The target is a VCBS repeat-containing protein from Acinetobacter, with this sequence: MYLKSWVLLSTALLLNACTQLPEQSIQLLNTEVISNTEVNNQSSQQRDSNLKQSVHAYTKDSSTYEVAFDDLNGDGQQEALVLLNGLDWCGSGGCTMLIFKGKPNQTFEFLSKTTLVDSPVYSTTYVSNGWKQLLVYSRKHGQVMLRFDGAAYPFNPSLLPVEATKSAPHNAKLLFGLSE

Its binding site, mostly loops and strands, faced helices 3 and 4 of a 75-residue minibinder, which started as: DPELERLFKEFEKYALEGDVKKVKEAGLKIANYVKNHPETANELQKLMNEFDKATPGKAGKFLFKLNDILADVLQ

Computed backbone of the complex, before any changes:
Amino acid sequence: MYLKSWVLLSTALLLNACTQLPEQSIQLLNTEVISNTEVNNQSSQQRDSNLKQSVHAYTKDSSTYEVAFDDLNGDGQQEALVLLNGLDWCGSGGCTMLIFKGKPNQTFEFLSKTTLVDSPVYSTTYVSNGWKQLLVYSRKHGQVMLRFDGAAYPFNPSLLPVEATKSAPHNAKLLFGLSE
Amino acid sequence: DPELERLFKEFEKYALEGDVKKVKEAGLKIANYVKNHPETANELQKLMNEFDKATPGKAGKFLFKLNDILADVLQ
Repeated sequence: MYLKSWVLLSTALLLNACTQLPEQSIQLLNTEVISNTEVNNQSSQQRDSNLKQSVHAYTKDSSTYEVAFDDLNGDGQQEALVLLNGLDWCGSGGCTMLIFKGKPNQTFEFLSKTTLVDSPVYSTTYVSNGWKQLLVYSRKHGQVMLRFDGAAYPFNPSLLPVEATKSAPHNAKLLFGLSE
Repeated sequence: DPELERLFKEFEKYALEGDVKKVKEAGLKIANYVKNHPETANELQKLMNEFDKATPGKAGKFLFKLNDILADVLQ
């Protein structure tokens, strides 16, 4: 008695056969994405492993982090921006952001640290001393612009003027968080 | 600024000794000084960065505490 009702559902499955070409195209696109992902993963795995070593050398712990990459100084090497997690690196205004200078062979040299960083974080097209200015939010202070001084980005956002506008500058790149 | 440098050297000493109570007290002195002398803020940024680079990991955690105090005092 219950098995006869299932025959009508079987005819709906035949309509899915007309869409096999789109599914095959989707699988071909997924194969191309997987192939590019495998190549990018090998390069990214070496980069990420090198960065993990540099982060550990600084923190001397196993802290987790988020990472963003941008060519901050225009030398063609991606810098790494590392937003640390955990109670040792986060406080009332946000978390510690490490910046590493990118080197040839995808290795990283510690450049500077900015504490009390919250999302969103942008790189901008404005430049100070050859490095892009960074727009960051600090929860207890406000939005500030980090300007490279020739040696480092500023250590503490609370020592900087609050930016008058809340919007990102034209052509800003979102590094952490959601766009405002 | 000689006074800021003196206050920061006291902070460095207690941070290297691991004396959490004295670190907090030294941090409050720095924060109050900078509040009353805001032109010293850029020098403080440089002093913190130099200390952090000289003693990675250890200095960073105490400098994080200083930055929390600064955020509270300068708010």

The site included an aromatic and aliphatic stretch around target P154, F155 and L159, a strand from F110 to K113, and loops bearing W89, L116, K140 and H141. All structures and binding outcomes here were computed, not measured. Every swap was made in the binder, on the best design up to that point, called the current lead.

## Design 1: K46E/A71L

Binder K46, on helix 3, had only grazed target D149, and A71, on helix 4, had grazed target L116 and S158. Grafting K46→E/A71→L onto the starting design left its predicted grip about unchanged, so neither swap was kept. L71 rested against target L116, K140 and S158, while E46 found no steady partner. The added packing brought no evident net benefit.

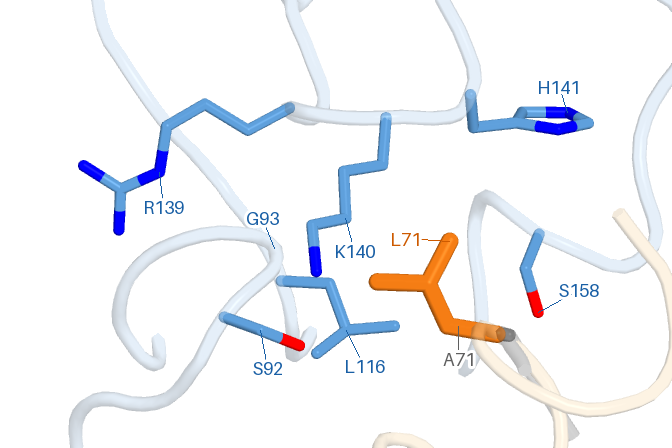
A71→L beside target L116, K140 and S158, with the old side chain in gray, the new one in orange and target residues in blue. Throughout, dashed lines are the polar contacts of just the one model drawn; the text goes by what most predictions agree on, which may be fewer bonds.

## Design 2: D68F

Binder D68, on helix 4, had brushed target G91, S92 and L116. Compared with the starting design, D68→F was computed to be negative for binding and was dropped. The complex could not be modelled with confidence, so it is only a guess that the bulky ring crowded the target loop.

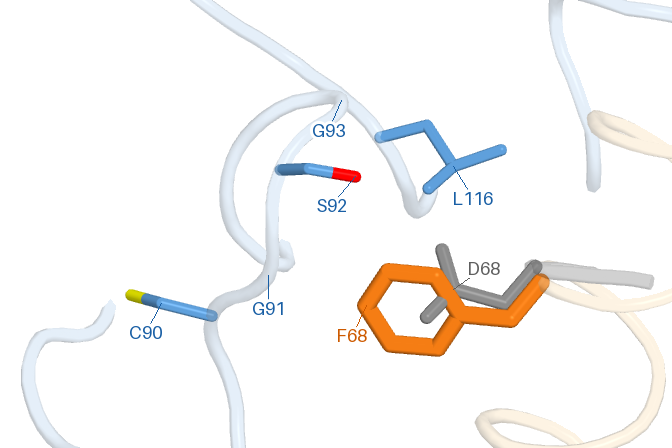
D68→F near target G91, S92 and L116.

## Design 3: G60H

Binder G60, on helix 4, had offered just a backbone hydrogen bond to target K113. With G60→H, predicted engagement was enhanced, and this became the current lead. The histidine lay against target W89, and binder N49 gained contacts with target A152 and the Y153 backbone. The new ring probably helped by covering aromatic surface that glycine could not reach.

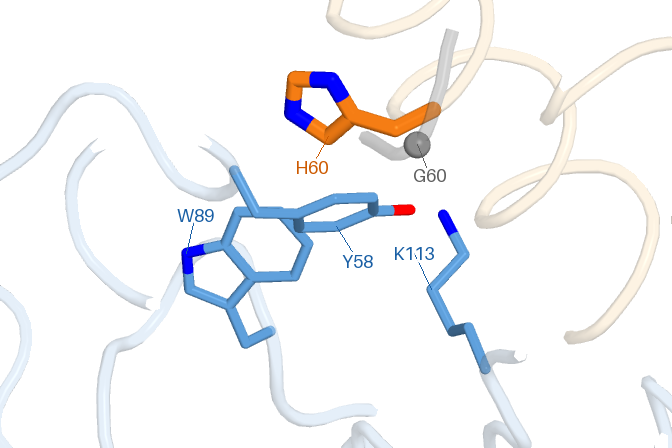
G60→H with target Y58, W89 and K113.

## Design 4: L70I/Q75N

Binder L70, on helix 4, had leaned on target L159, while the terminal Q75 had hardly reached target K140. Adding L70→I/Q75→N greatly improved the predicted grip, and both swaps were carried forward. I70 stayed against L159, and N75 settled against target H141 and hydrogen-bonded to it. The shorter amide may have anchored the binder's tail, though its effect could not be separated from that of the isoleucine.

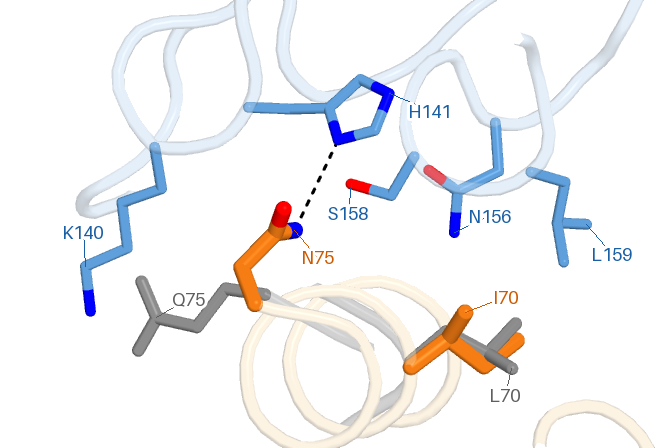
L70→I/Q75→N with target K140, H141 and L159.

## Design 5: Q45M/K53I

On helix 3, binder Q45 had touched target P154 and L159 and hydrogen-bonded to the backbone of F155 and N156. Binder K53 had lain along target F110 and bonded to the backbone of L111 and A151. The computed outcome of Q45→M/K53→I was strongly negative for binding, and the current lead stood.

M45 contacted target P154, L159 and L160, but I53 had no lasting contact. Neither hydrophobic side chain could replace the hydrogen bonds to the target backbone, a likely cause of the loss.

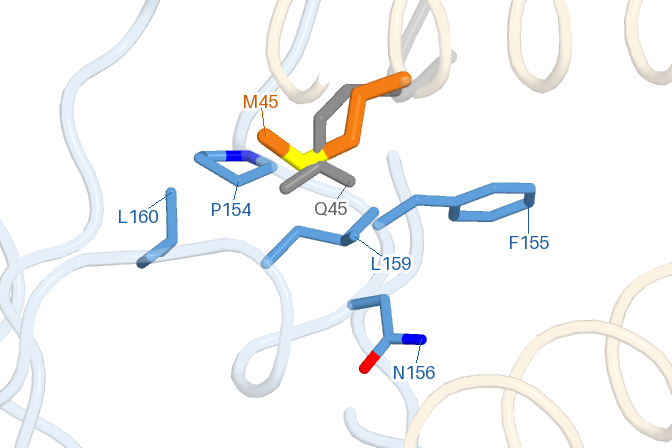
Q45→M among target P154, F155, N156, L159 and L160.

## Design 6: G57M/A71R

Binder G57, in a loop, had skimmed target Y58, and A71 had skimmed target L116 and S158. When the binder took on G57→M/A71→R, its predicted engagement was impaired, and the pair was discarded. M57 reached target K60, while R71 hydrogen-bonded to target S92 and touched L116, K140 and S158. This put a positive charge beside K140, which lost its salt bridge to binder D72. Repulsion may have outweighed the new contacts.

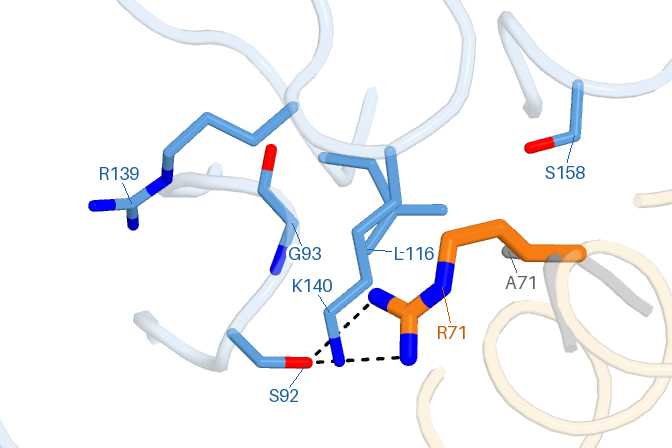
A71→R near target S92, L116, K140 and S158.

## Design 7: K46E/N75L

In the current lead, binder K46 formed a salt bridge with target D149, and N75 hydrogen-bonded to target H141. Grafting on K46→E/N75→L greatly loosened the predicted grip, so neither was retained. E46 now faced the like-charged D149, and L75 gave up H141 for a faint touch on target K140. Either loss could have mattered, although E46 had been tolerated in design 1, which hinted at a larger role for the tail.

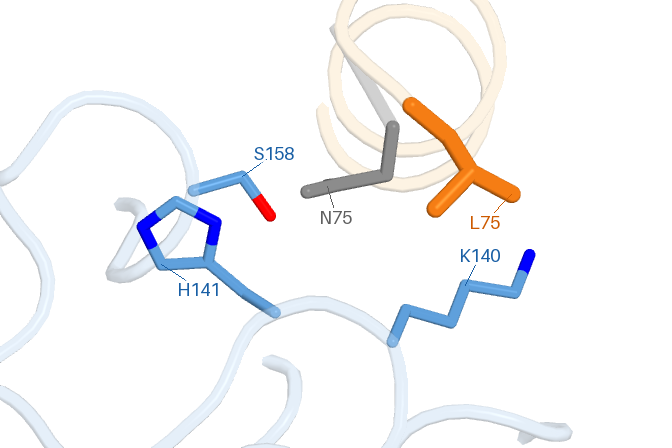
N75→L with target K140, H141 and S158.

## Design 8: D52P/I70L

Binder D52, on helix 3, had a hydrogen bond to target Y58, a salt bridge to K113 and contact with F155. Binder I70 sat against target L159. Relative to the current lead, D52→P/I70→L was computed to be strongly negative for binding and was rejected. No reliable placement of the binder emerged. Proline lacks the acidic group and tends to disrupt helices, but the return to leucine at 70 may also have contributed.

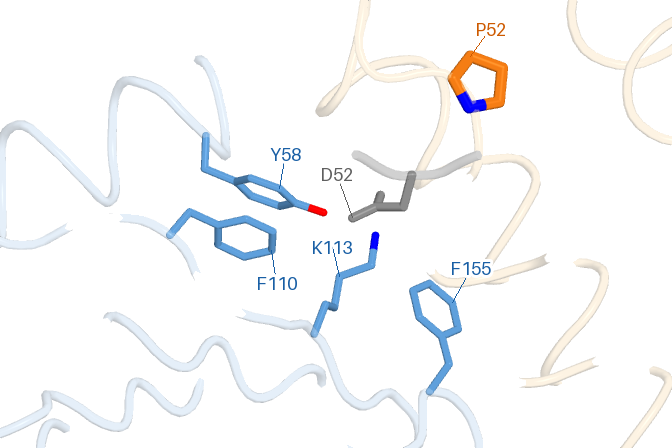
D52→P, laid onto the earlier design's pose, with target Y58, K113 and F155.

## Design 9: K46N/D52M

Binder K46 and D52 had formed salt bridges with target D149 and K113, respectively. With K46→N/D52→M, engagement was predicted to be severely impaired, and the current lead stayed. N46 scarcely reached D149, and M52 lay against K113 and F155 without the hydrogen bond to target Y58. Nonpolar contact apparently could not make up for the lost charge pairing.

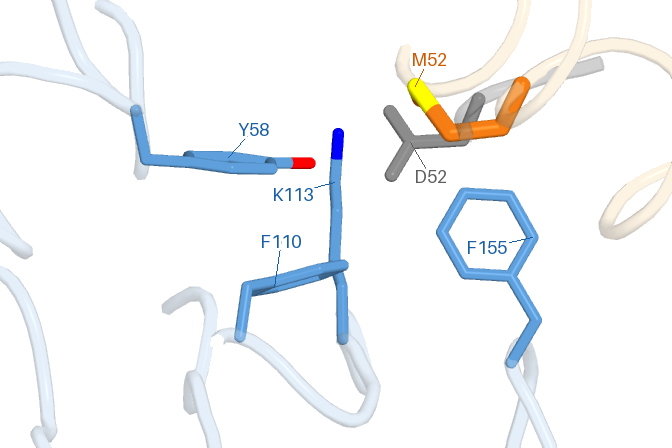
D52→M beside target Y58, F110, K113 and F155.

## Design 10: K53V

Binder K53 had stretched across target F110 to the backbone of L111 and A151. On its own, K53→V greatly weakened the modelled grip and was not kept. Valine retained only a glancing contact with F110. Lysine probably suited this spot because its long chain could cover the ring while delivering an amine to the backbone carbonyls.

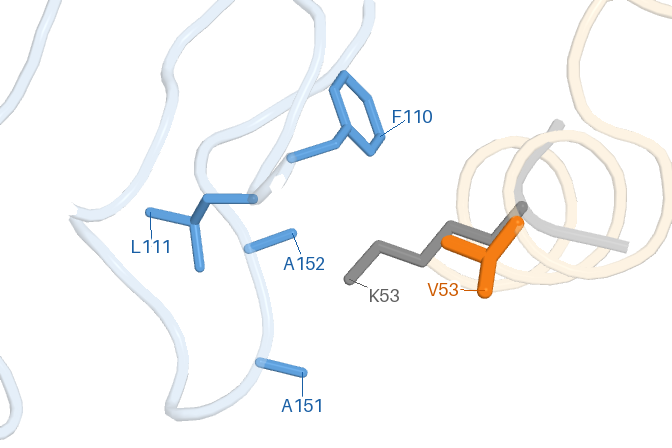
K53→V with target F110, L111 and A151.

## Design 11: N67S

Binder N67, on helix 4, had hydrogen-bonded to target T115 and N156 and pressed against F155 and N156. The computed effect of N67→S was positive for binding, making this the current lead. Serine kept the bond to T115 and the one from its own backbone to N156, and it nestled against target T115 and L116. Binder N75 also gained a hydrogen bond to target S158. A smaller polar residue may have let the helix seat more comfortably.

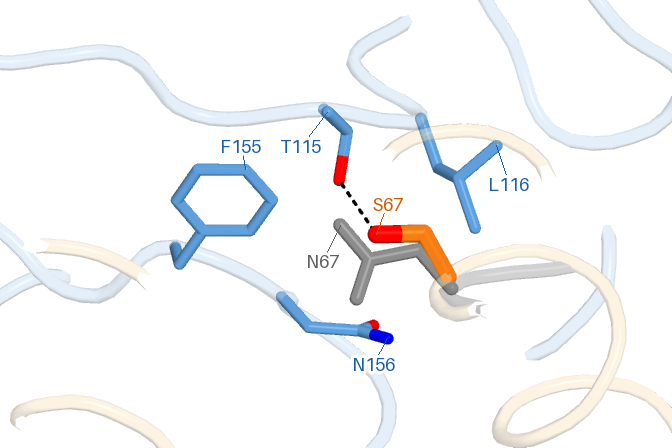
N67→S among target T115, L116, F155 and N156.

## Design 12: D52L

Binder D52 still held its hydrogen bond to target Y58 and its salt bridge to K113. Once the binder took on D52→L, its expected engagement was impaired, so aspartate stayed. Leucine touched target F110, K113 and F155 but made neither polar interaction. This single swap supported the idea that an acidic group served better here than hydrophobic bulk.

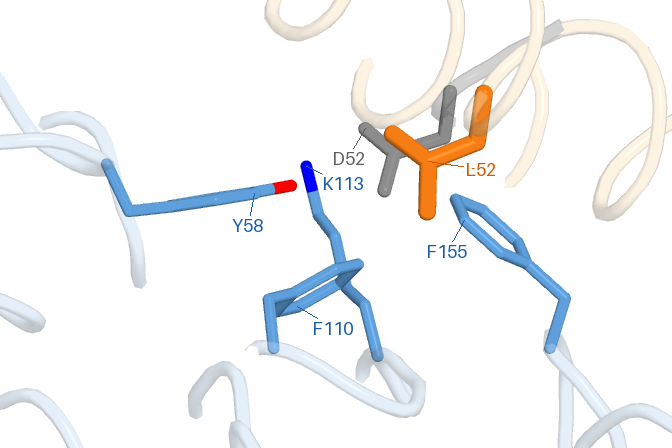
D52→L with target Y58, F110, K113 and F155.

## Design 13: P56G/D68Q

Binder P56, in the loop between helices 3 and 4, had rested on target Y58 and made a backbone hydrogen bond to target K60. Binder D68 had just brushed target L116. Introducing P56→G/D68→Q improved the predicted grip, and both swaps joined the current lead.

G56 only grazed target Y58 and K60, and Q68 only grazed G91 and L116, although binder D52 gained packing against target K113. These contacts did not clearly explain the gain, and neither swap was tried alone.

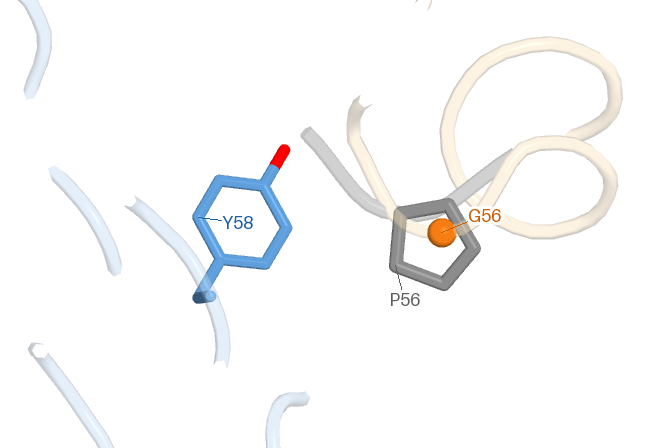
P56→G beside target Y58.

## Design 14: Q45Y/S67M

Binder Q45 had bonded to the backbone of target F155 and N156, and S67 to target T115 and N156. Against the current lead, Q45→Y/S67→M was computed to be strongly negative for binding and was set aside. The bound arrangement was too uncertain to interpret. Larger side chains may have fitted poorly at these hydrogen-bonding positions.

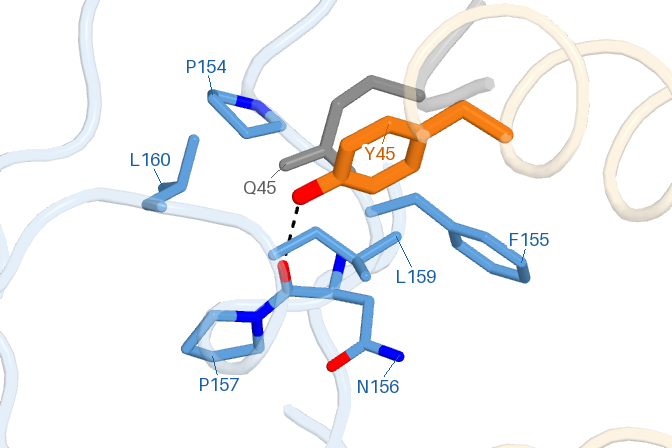
Q45→Y near target P154, F155, N156 and L159.

## Design 15: I70V/A71E

Binder I70 had contacted target L159, while A71 sat at the fringe of target L116, K140 and S158. With I70→V/A71→E, predicted engagement was roughly preserved, and the current lead was not replaced. Valine still reached L159, and E71 hydrogen-bonded to target S92 and lay against L116 and K140. As in design 1, more contact at 71 came with no clear net gain.

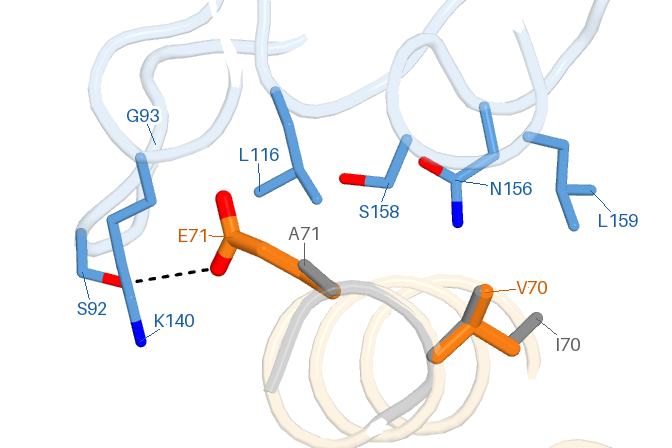
I70→V/A71→E with target S92, L116, K140 and L159.

## Design 16: M48T/D52E

Binder M48, on helix 3, had leaned on target F155, and D52 had engaged target Y58, K113 and F155. Grafting M48→T/D52→E onto the current lead left the predicted grip about the same, and the pair was not adopted. Threonine still touched F155, and glutamate reproduced the hydrogen bond and salt bridge. Keeping the charge at 52 seemed to matter more than the exact side-chain length.

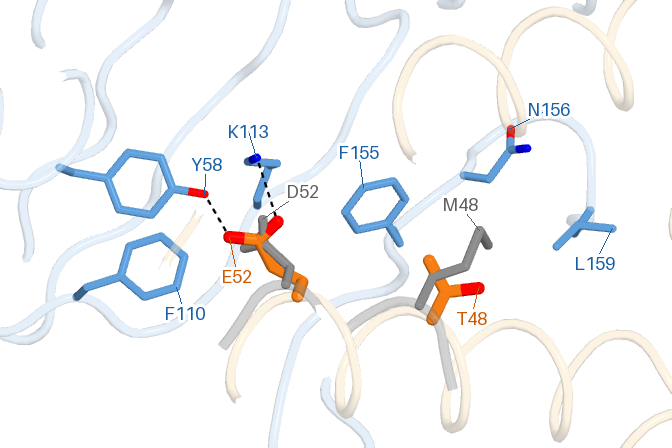
M48→T/D52→E with target Y58, K113 and F155.

## The best design and what the target favored

Design 13 was the best overall and was predicted to bind far better than the start. It carried P56→G/G60→H/N67→S/D68→Q/L70→I/Q75→N, giving this sequence: DPELERLFKEFEKYALEGDVKKVKEAGLKIANYVKNHPETANELQKLMNEFDKATGGKAHKFLFKLSQIIADVLN

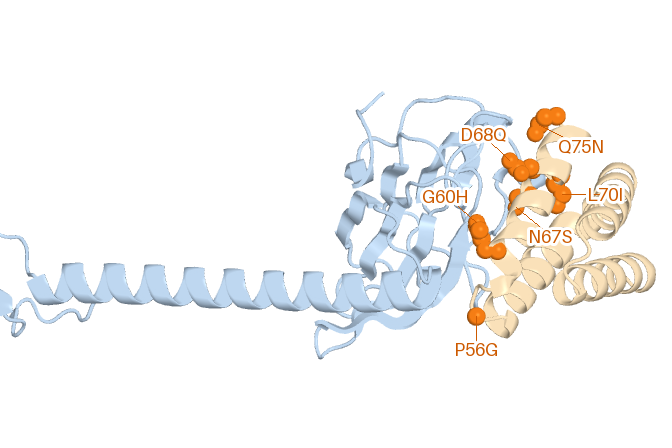
The whole final complex, with the target in pale blue, the binder in pale orange and side chains that differ from the start as orange spheres.

On helix 3, the predictions favored polar side chains with specific partners: lysine at 53 to span target F110 and reach the backbone, an acid at 52 for target Y58 and K113, and probably glutamine at 45 for the backbone of target F155 and N156. On helix 4 and the tail, they favored histidine at 60 against target W89, a small hydrogen-bonding residue at 67 for target T115, and asparagine at 75 for target H141, which arrived together with isoleucine at 70.

Hydrophobic residues filled out the interface. Binder A41, L44 and I70 met target L159, binder M48 and L63 met target F155, and binder F64 covered the target's W89 loop and L116. Of these, only 48 and 70 were varied, and both tolerated smaller side chains in paired swaps.

The predictions argued against hydrophobic replacements at binder positions 52 and 53 and against phenylalanine at 68. With less certainty, because the swaps came in pairs, they also disfavored methionine or tyrosine at 45, methionine at 67, leucine at 75, and a positive charge at 71 next to target K140.